# Side-chain substitutions in a minibinder against a biotin ligase

The site considered here mixes nonpolar side chains with acidic and basic ones, spread over strand, helix and loop. A binder must fit this uneven surface while compensating any polar groups it removes from water. The target is biotin--[biotin carboxyl-carrier protein] ligase from Hyphomicrobiales, and the binder is a 64-residue miniprotein. Every structure and binding outcome described here is computed rather than measured.

Target sequence: MKAPRLPRRHLALDEVGSTNSVALDAARAGDPGPLWVTAERQAAGRGRRARPWVSERGNLYASLLLIDAAALGDLQNLPLVAAVGVRNGLAALKGAGQLDINIKWPNDILVNGRKCVGILLESERLADGRFATVIGCGVNVENVPTETPYPVTGLRKEGLSAGVSDVFAALAGGVESALAVWQRGRNFAAIRQTWIDHAAGIGLPCTVRGTDAVLEGVFVDLDDTGRLILAEAGGTRRSISAGDLFLLGAPGDAR

Starting binder sequence: MEIGYDAFFEIKKGKGRIELQGDDITEEEFEQAKELALRVASKLGIEDPESYFKIKARKVPSSR

Predicted complex (target, then binder):
């Protein structure tokens, strides 16, 4: 069995505002990427849609900075690449074969049906014309937040003995391997297939909530660009690029 | 290149570190890591940032 390769370049910090902000600051200062940034604690951790990510010690907070990761049209693949990479990295941990590790559209990783990882991508066109993308990950390892509107878990609670540094090595290896398979967009089909193979809720009734709309239907597939395909009443299919997925009949989802 | 390095810069007082990994780390990569370390140390308010980090290189076995 081959140990995951450590990241080429890693900035490991104690306390930060958020690891995504540190990575973006590095990009603004001219950093060529790739760069992994980790912190022991975040004072202002972020989730999707301006939600906070509680970031006390004992968990992994990691961001990958990529500069000009692909042509702009292919950068929309990156949320799925990141989810596949994180999922596969965690699945490689010792003892993980006993766990059900799934991807909940768009960017959540579930362990035994409960949220264990949040993924937040942030992008910025830099003043020098380069395009920065940051893949931010918060992984519940030793601690589980107590005040969440959805079921959560952590890797230690699920029976894994890996420490934060071991989890980082596995996660970073998984993400870097998924990026290599993706080939800057030329092989997105392989990423899409792996995502689908580990997806939570394929074939299930669901609600998708966006900023301005709530749609109901069945989560049937991803299209060839990675959008969620929702089969609505009357047989119409709709492609959805962003939102929050709620699986009807799943324990703990908001209805 | 016959000899590689694992290398890192330590930012003193437990504030952080920058780690480089590989047996083929280039001079440019070393310089980029130094610049990153100095920026981070400056952001932390360290008055003499160059006294606060060291290159700690760990040679890895050559494949040759």
């Amino acid at each position: 069995m081959k140990a995951p390769r450590l990241p080429r370049r890693h900035l490991a910090l104690d306390e930060v505002g958020s690891t995504n902000s540190v990575a973006l600051d590095a990009a603004r200062a001219g950093d060529p990427g790739p760069l992994w940034v980790t912190a022991e604690r975040q004072a202002a951790g972020r989730g999707r849609r301006a939600r906070p990510w509680v970031s006390e010690r004992g968990n992994l907070y990691a961001s990958l900075l990529l500069i000009d990761a692909a042509a702009l049209g292919d950068l929309q693949n990156l949320p799925l690449v990141a989810a596949v990479g994180v999922r596969n990295g965690l699945a490689a941990l010792k003892g993980a074969g006993q766990l059900d590790i799934n991807i909940k559209w768009p960017n959540d990783i579930l362990v035994n049906g409960r949220k264990c990882v949040g993924i937040l991508l942030e992008s910025e066109r830099l003043a020098d014309g380069r395009f920065a993308t940051v893949i931010g990950c918060g992984v519940n390892v030793e601690n589980v937040p107590t005040e969440t509107p959805y079921p959560v878990t952590g890797l230690r609670k699920e029976g894994l003995s890996a420490g934060v540094s071991d989890v980082f090595a596995a996660l970073a290896g998984g993400v870097e391997s998924a990026l290599a398979v993706w080939q800057r967009g030329r092989n997105f089909a392989a990423i899409r297939q792996t995502w689908i193979d580990h997806a939570a809720g394929i074939g299930l009734p669901c609600t998708v909530r966006g900023t301005d709309a709530v749609l109901e239907g069945v989560f049937v597939d991803l299209d060839d660009t990675g959008r969620l395909i929702l089969a609505e009443a009357g047989g119409t299919r709709r492609s959805i690029s962003a939102g929050d997925l709620f699986l009807l009949g799943a324990p703990g989802d908001a209805r | 290149m016959e000899i590689g390095y694992d290398a890192f810069f330590e930012i003193k007082k437990g504030k952080g570190r920058i780690e480089l990994q590989g047996d083929d780390i280039t001079e440019e990569e070393f310089e980029q890591a130094k610049e990153l370390a100095l920026r981070v140390a400056s952001k932390l308010g360290i008055e003499d940032p160059e006294s606060y980090f060291k290159i700690k290189a760990r040679k890895v076995p050559s494949s040759r």

Each candidate is made from, and compared with, the parent sequence, meaning the best design up to that point. Target residues are always labeled as such; all others belong to the binder.

(1) Changing D to Y at position 24 and E to Q at position 29 gives a predicted loss. D24, in the second strand, and E29, in the first helix, both form salt bridges with target R8. Y24 instead grazes target P7, and Q29 rests against it. Losing the charge pairs probably explains the result, though neither substitution can be blamed individually.

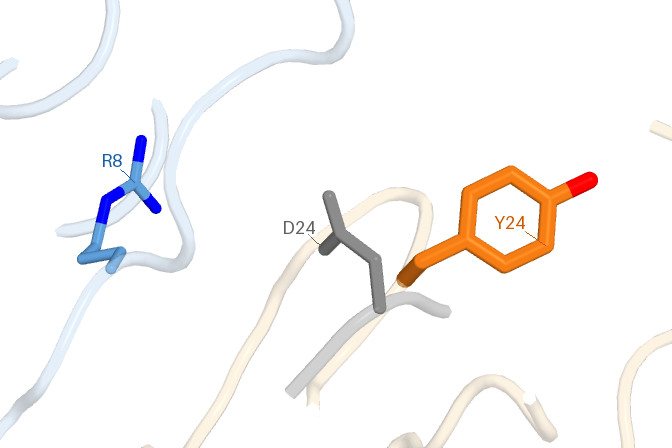
D to Y at position 24 near target R8, with the old side chain gray, the new one orange and the target residue blue. Each close-up shows one of several predicted models, with close polar atoms joined by dashes; some don't hold up in repeat predictions, and the text doesn't count them.

(2) With L to K at position 36 and Y to K at position 52, the candidate ranks far worse. Helix residue L36 lies against target L11 and L35, whereas loop residue Y52 has no consistent target contact. The variant cannot be placed reliably. A charge beside two leucines is a plausible cause, but the loop substitution may also contribute.

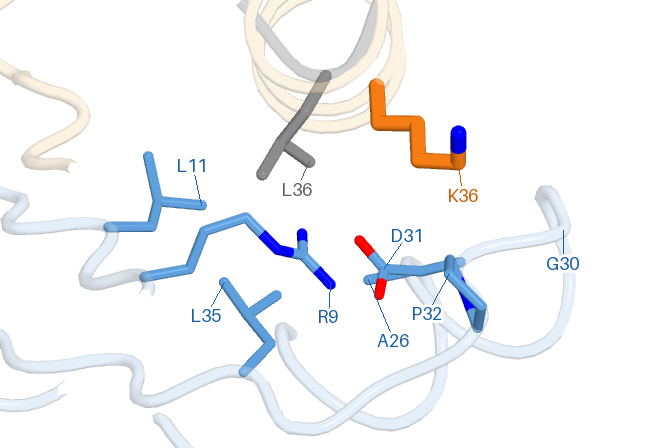
L to K at position 36, with target R9, L11, A26, P32 and L35 among the surrounding residues.

(3) Substituting E to P at position 29 is computed to be strongly unfavorable. The carboxylate that pairs with target R8 disappears, and the binding geometry becomes uncertain. Proline lacks a backbone amide hydrogen, so it may also disturb the helix.

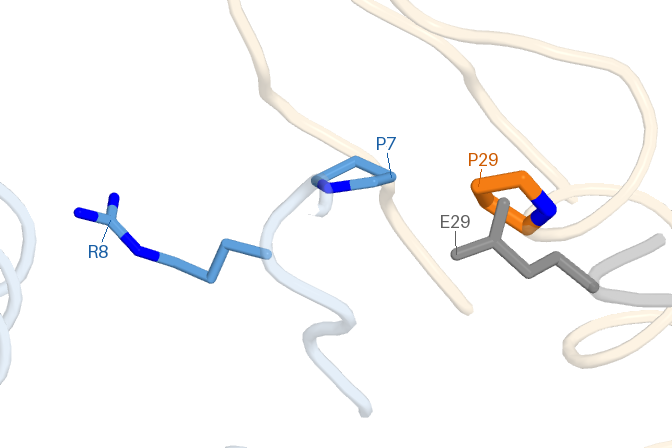
E to P at position 29, beside target P7 and R8.

(4) Changing Q to W at position 21 ranks better, and this candidate becomes the parent sequence. This strand position keeps its backbone hydrogen bond to target R8 and its contact with target L6, while giving up target P7. A broad aromatic ring may cover the leucine better than a polar amide does.

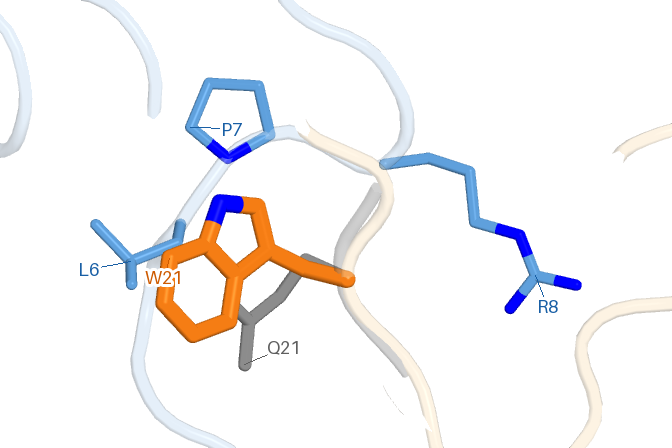
Q to W at position 21, with target L6, P7 and R8.

(5) The substitution G to P at position 16 brings a large predicted loss. G16, in the second strand, only brushes target A12 and L13, yet the variant has no dependable placement. Proline probably restricts the backbone in a way that hinders the neighboring strand pairing.

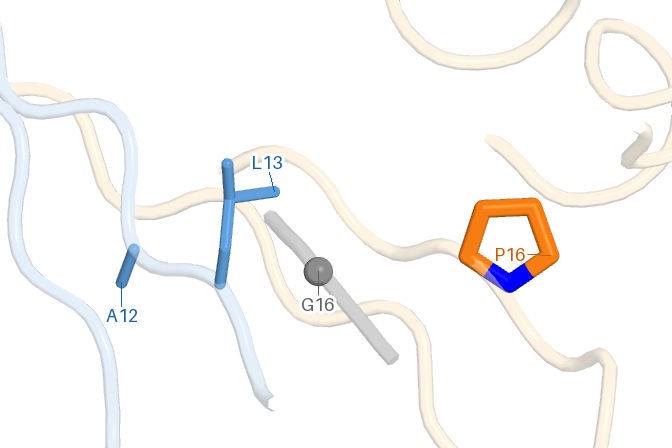
G to P at position 16 near target A12 and L13, with the variant laid onto the earlier design's pose.

(6) Changing D to Y at position 23 is computed to be favorable and is carried forward. D23 has no persistent contact, whereas Y23 forms a backbone hydrogen bond with target R8, and the binder shifts. E19 takes over backbone pairing with target A12 from R17, and K15 loses its bond to target D14. I18 moves from target L11 to target L13, while L20 picks up target L11. The strand appears to slide by two residues, perhaps helped by removing aspartate, a poor strand former.

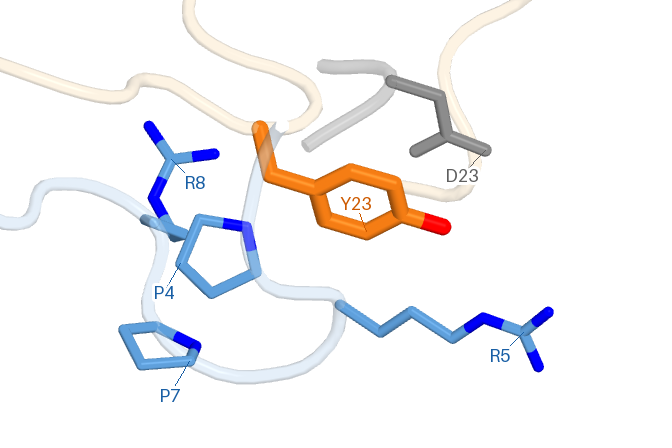
D to Y at position 23 near target P4, R5, P7 and R8, with the old binder laid onto the new pose.

(7) The candidate with K to S at position 43 ranks far worse. K43 reaches from the helix to form a salt bridge with target D25, and with serine no convincing arrangement emerges. Serine is presumably unable to replace that long, charged link.

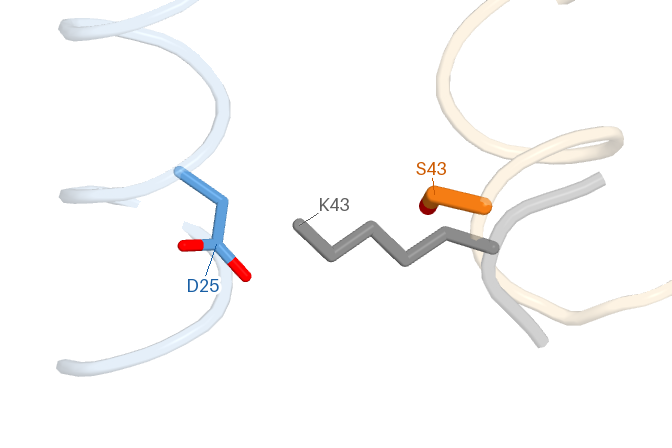
K to S at position 43, with target D25.

(8) Substituting V to I at position 40 produces a predicted loss. Both side chains sit against target L11 and L13, so the contacts do not explain the difference. This helix position may have little room for an extra carbon.

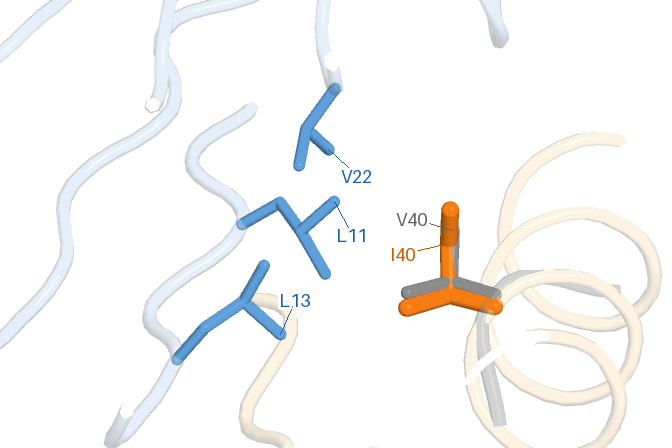
V to I at position 40, among target L11, L13 and V22.

(9) Changing L to W at position 44 is computed to be highly unfavorable. Helix residue L44 skims target L13 and E15, and tryptophan adds only a glancing contact with target D14. Although Q32 gains contact with target P32, V40 loses both target L11 and L13. The bulky ring may lever the helix off this nonpolar patch.

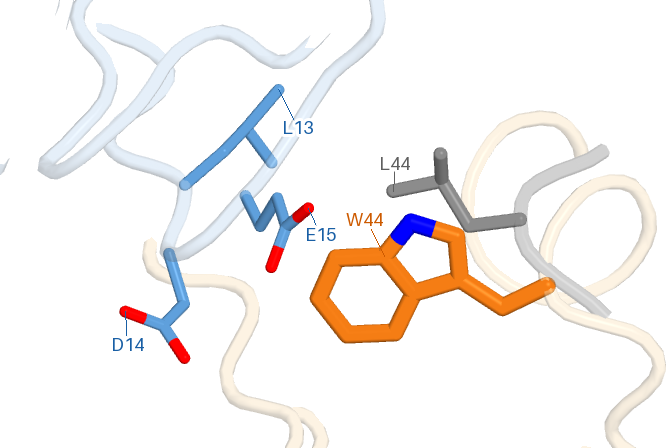
L to W at position 44, beside target L13, D14 and E15.

(10) The substitution I to L at position 25 yields a predicted gain and enters the parent sequence. Both strand residues make only marginal contact with target R8 and R9, which leaves the gain unexplained. Moving the side-chain branch may improve local packing.

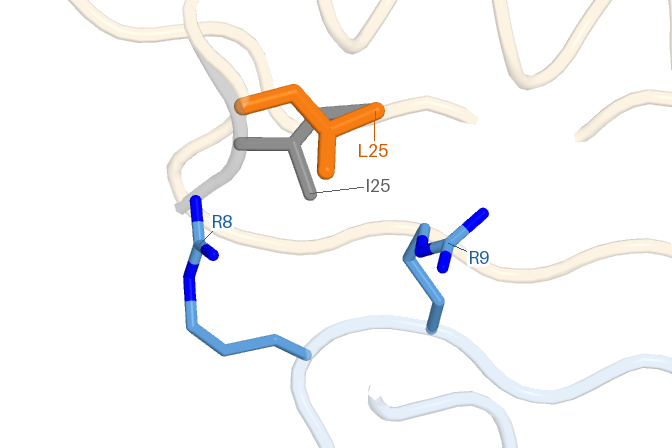
I to L at position 25, near target R8 and R9.

(11) With E to R at position 19, the ranking is essentially unchanged, and the parent sequence stays. This strand position retains its backbone bond to target A12. Arginine adds packing there, and W21 gains contacts with target H10 and A12, but these additions bring no clear predicted benefit.

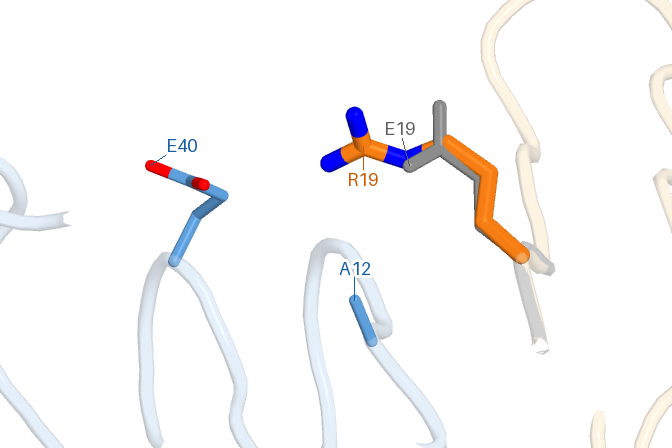
E to R at position 19, with target A12 and E40.

(12) Changing L to S at position 20 ranks worse. L20 extends from the strand onto target L11, whereas serine scarcely reaches target H10 and L11. L36 gains contact with target L11, but apparently cannot make up for the lost nonpolar surface.

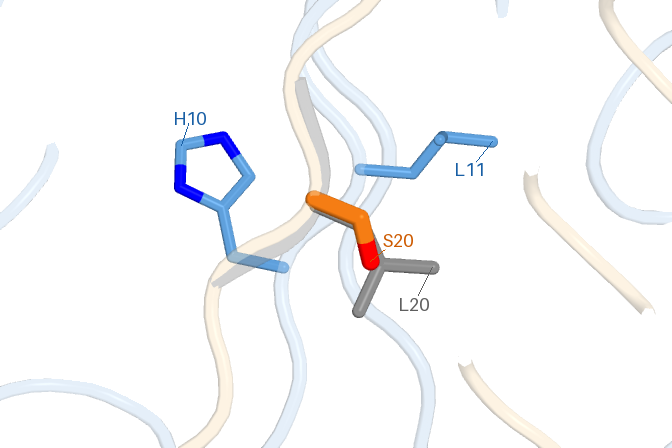
L to S at position 20, beside target H10 and L11.

(13) Substituting Y to Q at position 23 is computed to be roughly neutral and is not retained. Glutamine loses the contact with target L6 but preserves the backbone bond to target R8. Strand pairing therefore seems to matter more here than the aromatic ring.

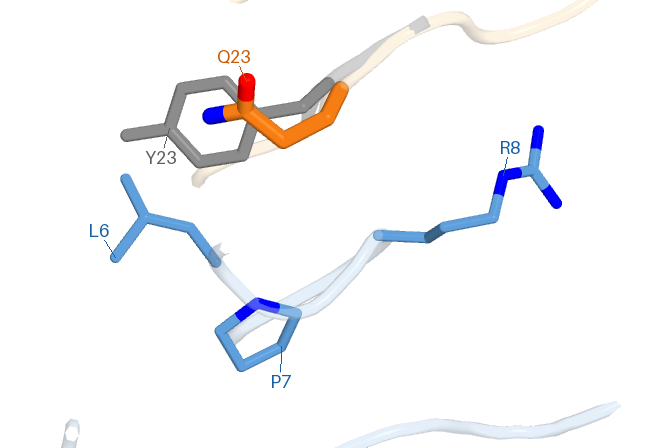
Y to Q at position 23, with target L6, P7 and R8.

(14) The substitution E to R at position 29 causes a large predicted loss. The salt bridge to target R8 is removed, and the binder has no well-defined placement. Repulsion between the arginines is a likely contributor, consistent with a preference for an acid here.

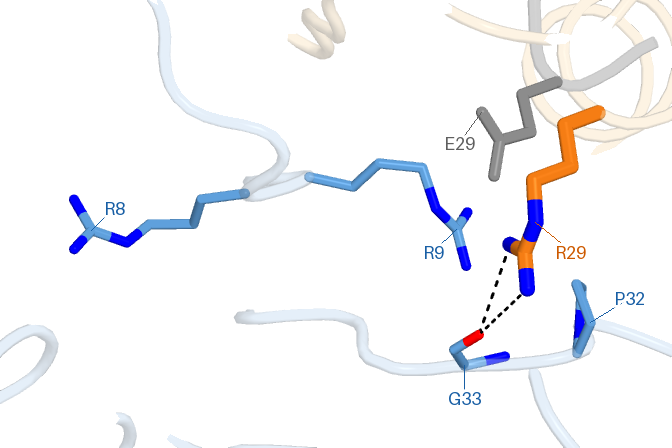
E to R at position 29, near target R8, R9, P32 and G33.

(15) A candidate carrying K to L at position 43 ranks much worse. The salt bridge with target D25 is lost, leucine finds no lasting partner, and the binder moves. Since both serine and leucine fare badly, the positive charge appears to be the important feature.

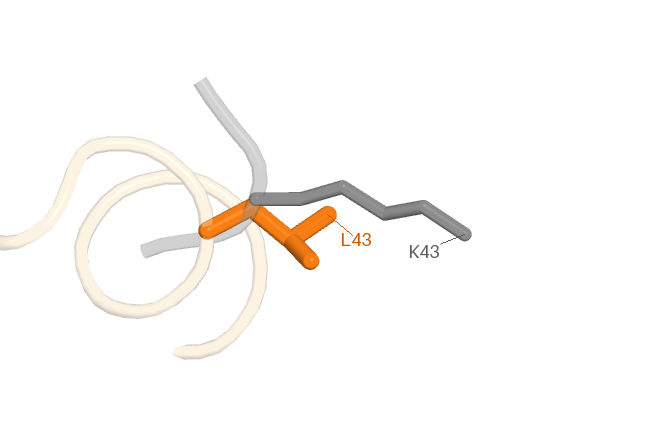
K to L at position 43, with the old binder laid onto the new pose and no target residue close enough to draw.

(16) Combining E to R at position 19 with F to L at position 53 ranks better, and both substitutions are kept. R19 retains the backbone bond to target A12 and adds packing against it. L20 gains target H10, and W21 gains target H10 and A12. Because R19 alone is neutral, L53 probably contributes, by itself or in combination. Neither residue at loop position 53 steadily touches the target, so the contacts do not show how.

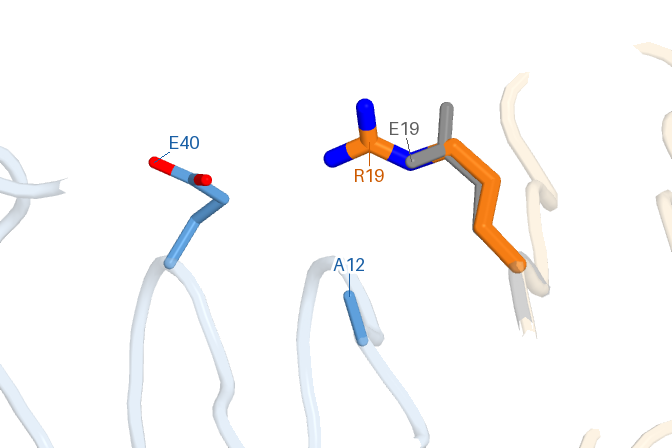
E to R at position 19, shown beside target A12 and E40.

(17) Changing W to Y at position 21 ranks about the same, so tryptophan stays. Tyrosine keeps the backbone bond and packing with target H10 but loses target A12, while L20 loses target H10. The smaller aromatic ring seems sufficient.

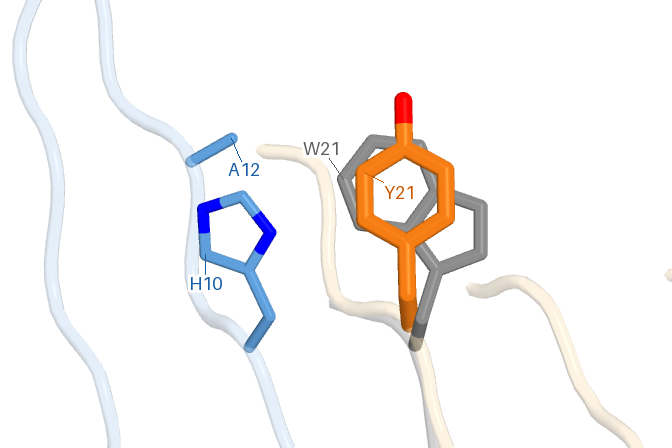
W to Y at position 21, with target H10 and A12.

The best design overall is candidate 16, which ranks far better than the start and has a confidently predicted interface. It carries E to R at position 19, Q to W at 21, D to Y at 23, I to L at 25 and F to L at 53.

Final binder sequence: MEIGYDAFFEIKKGKGRIRLWGYDLTEEEFEQAKELALRVASKLGIEDPESYLKIKARKVPSSR

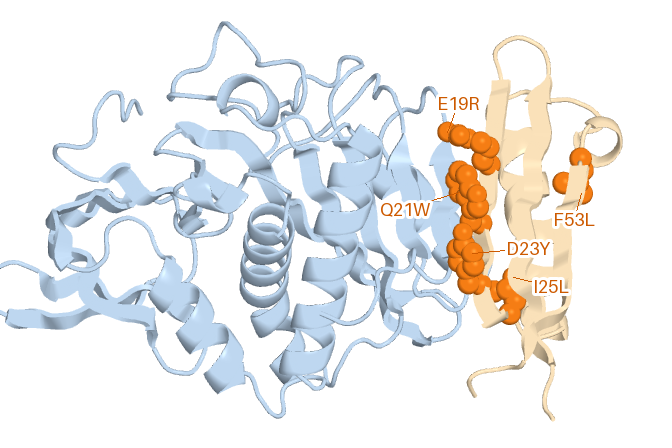
The final complex, with the target pale blue, the binder pale orange and side chains that differ from the start as orange spheres.

The predictions favor a binder strand whose positions 19, 21 and 23 pair through the backbone with target A12, H10 and R8. Position 21 suits an aromatic residue, position 23 takes tyrosine or glutamine in place of aspartate, and position 25 prefers leucine to isoleucine. R19 is favored when accompanied by L53. Nonpolar I18, L20, L36 and V40 cover target L11, L13 and L35, while two salt bridges appear to anchor the helix: E29 with target R8, and K43 with target D25.

The models disfavor removing either anchoring charge, placing proline at position 16 or 29, shrinking L20 to serine, or introducing lysines at positions 36 and 52 together. Added bulk beside the nonpolar patch, as isoleucine at position 40 or tryptophan at position 44, is also predicted to weaken binding.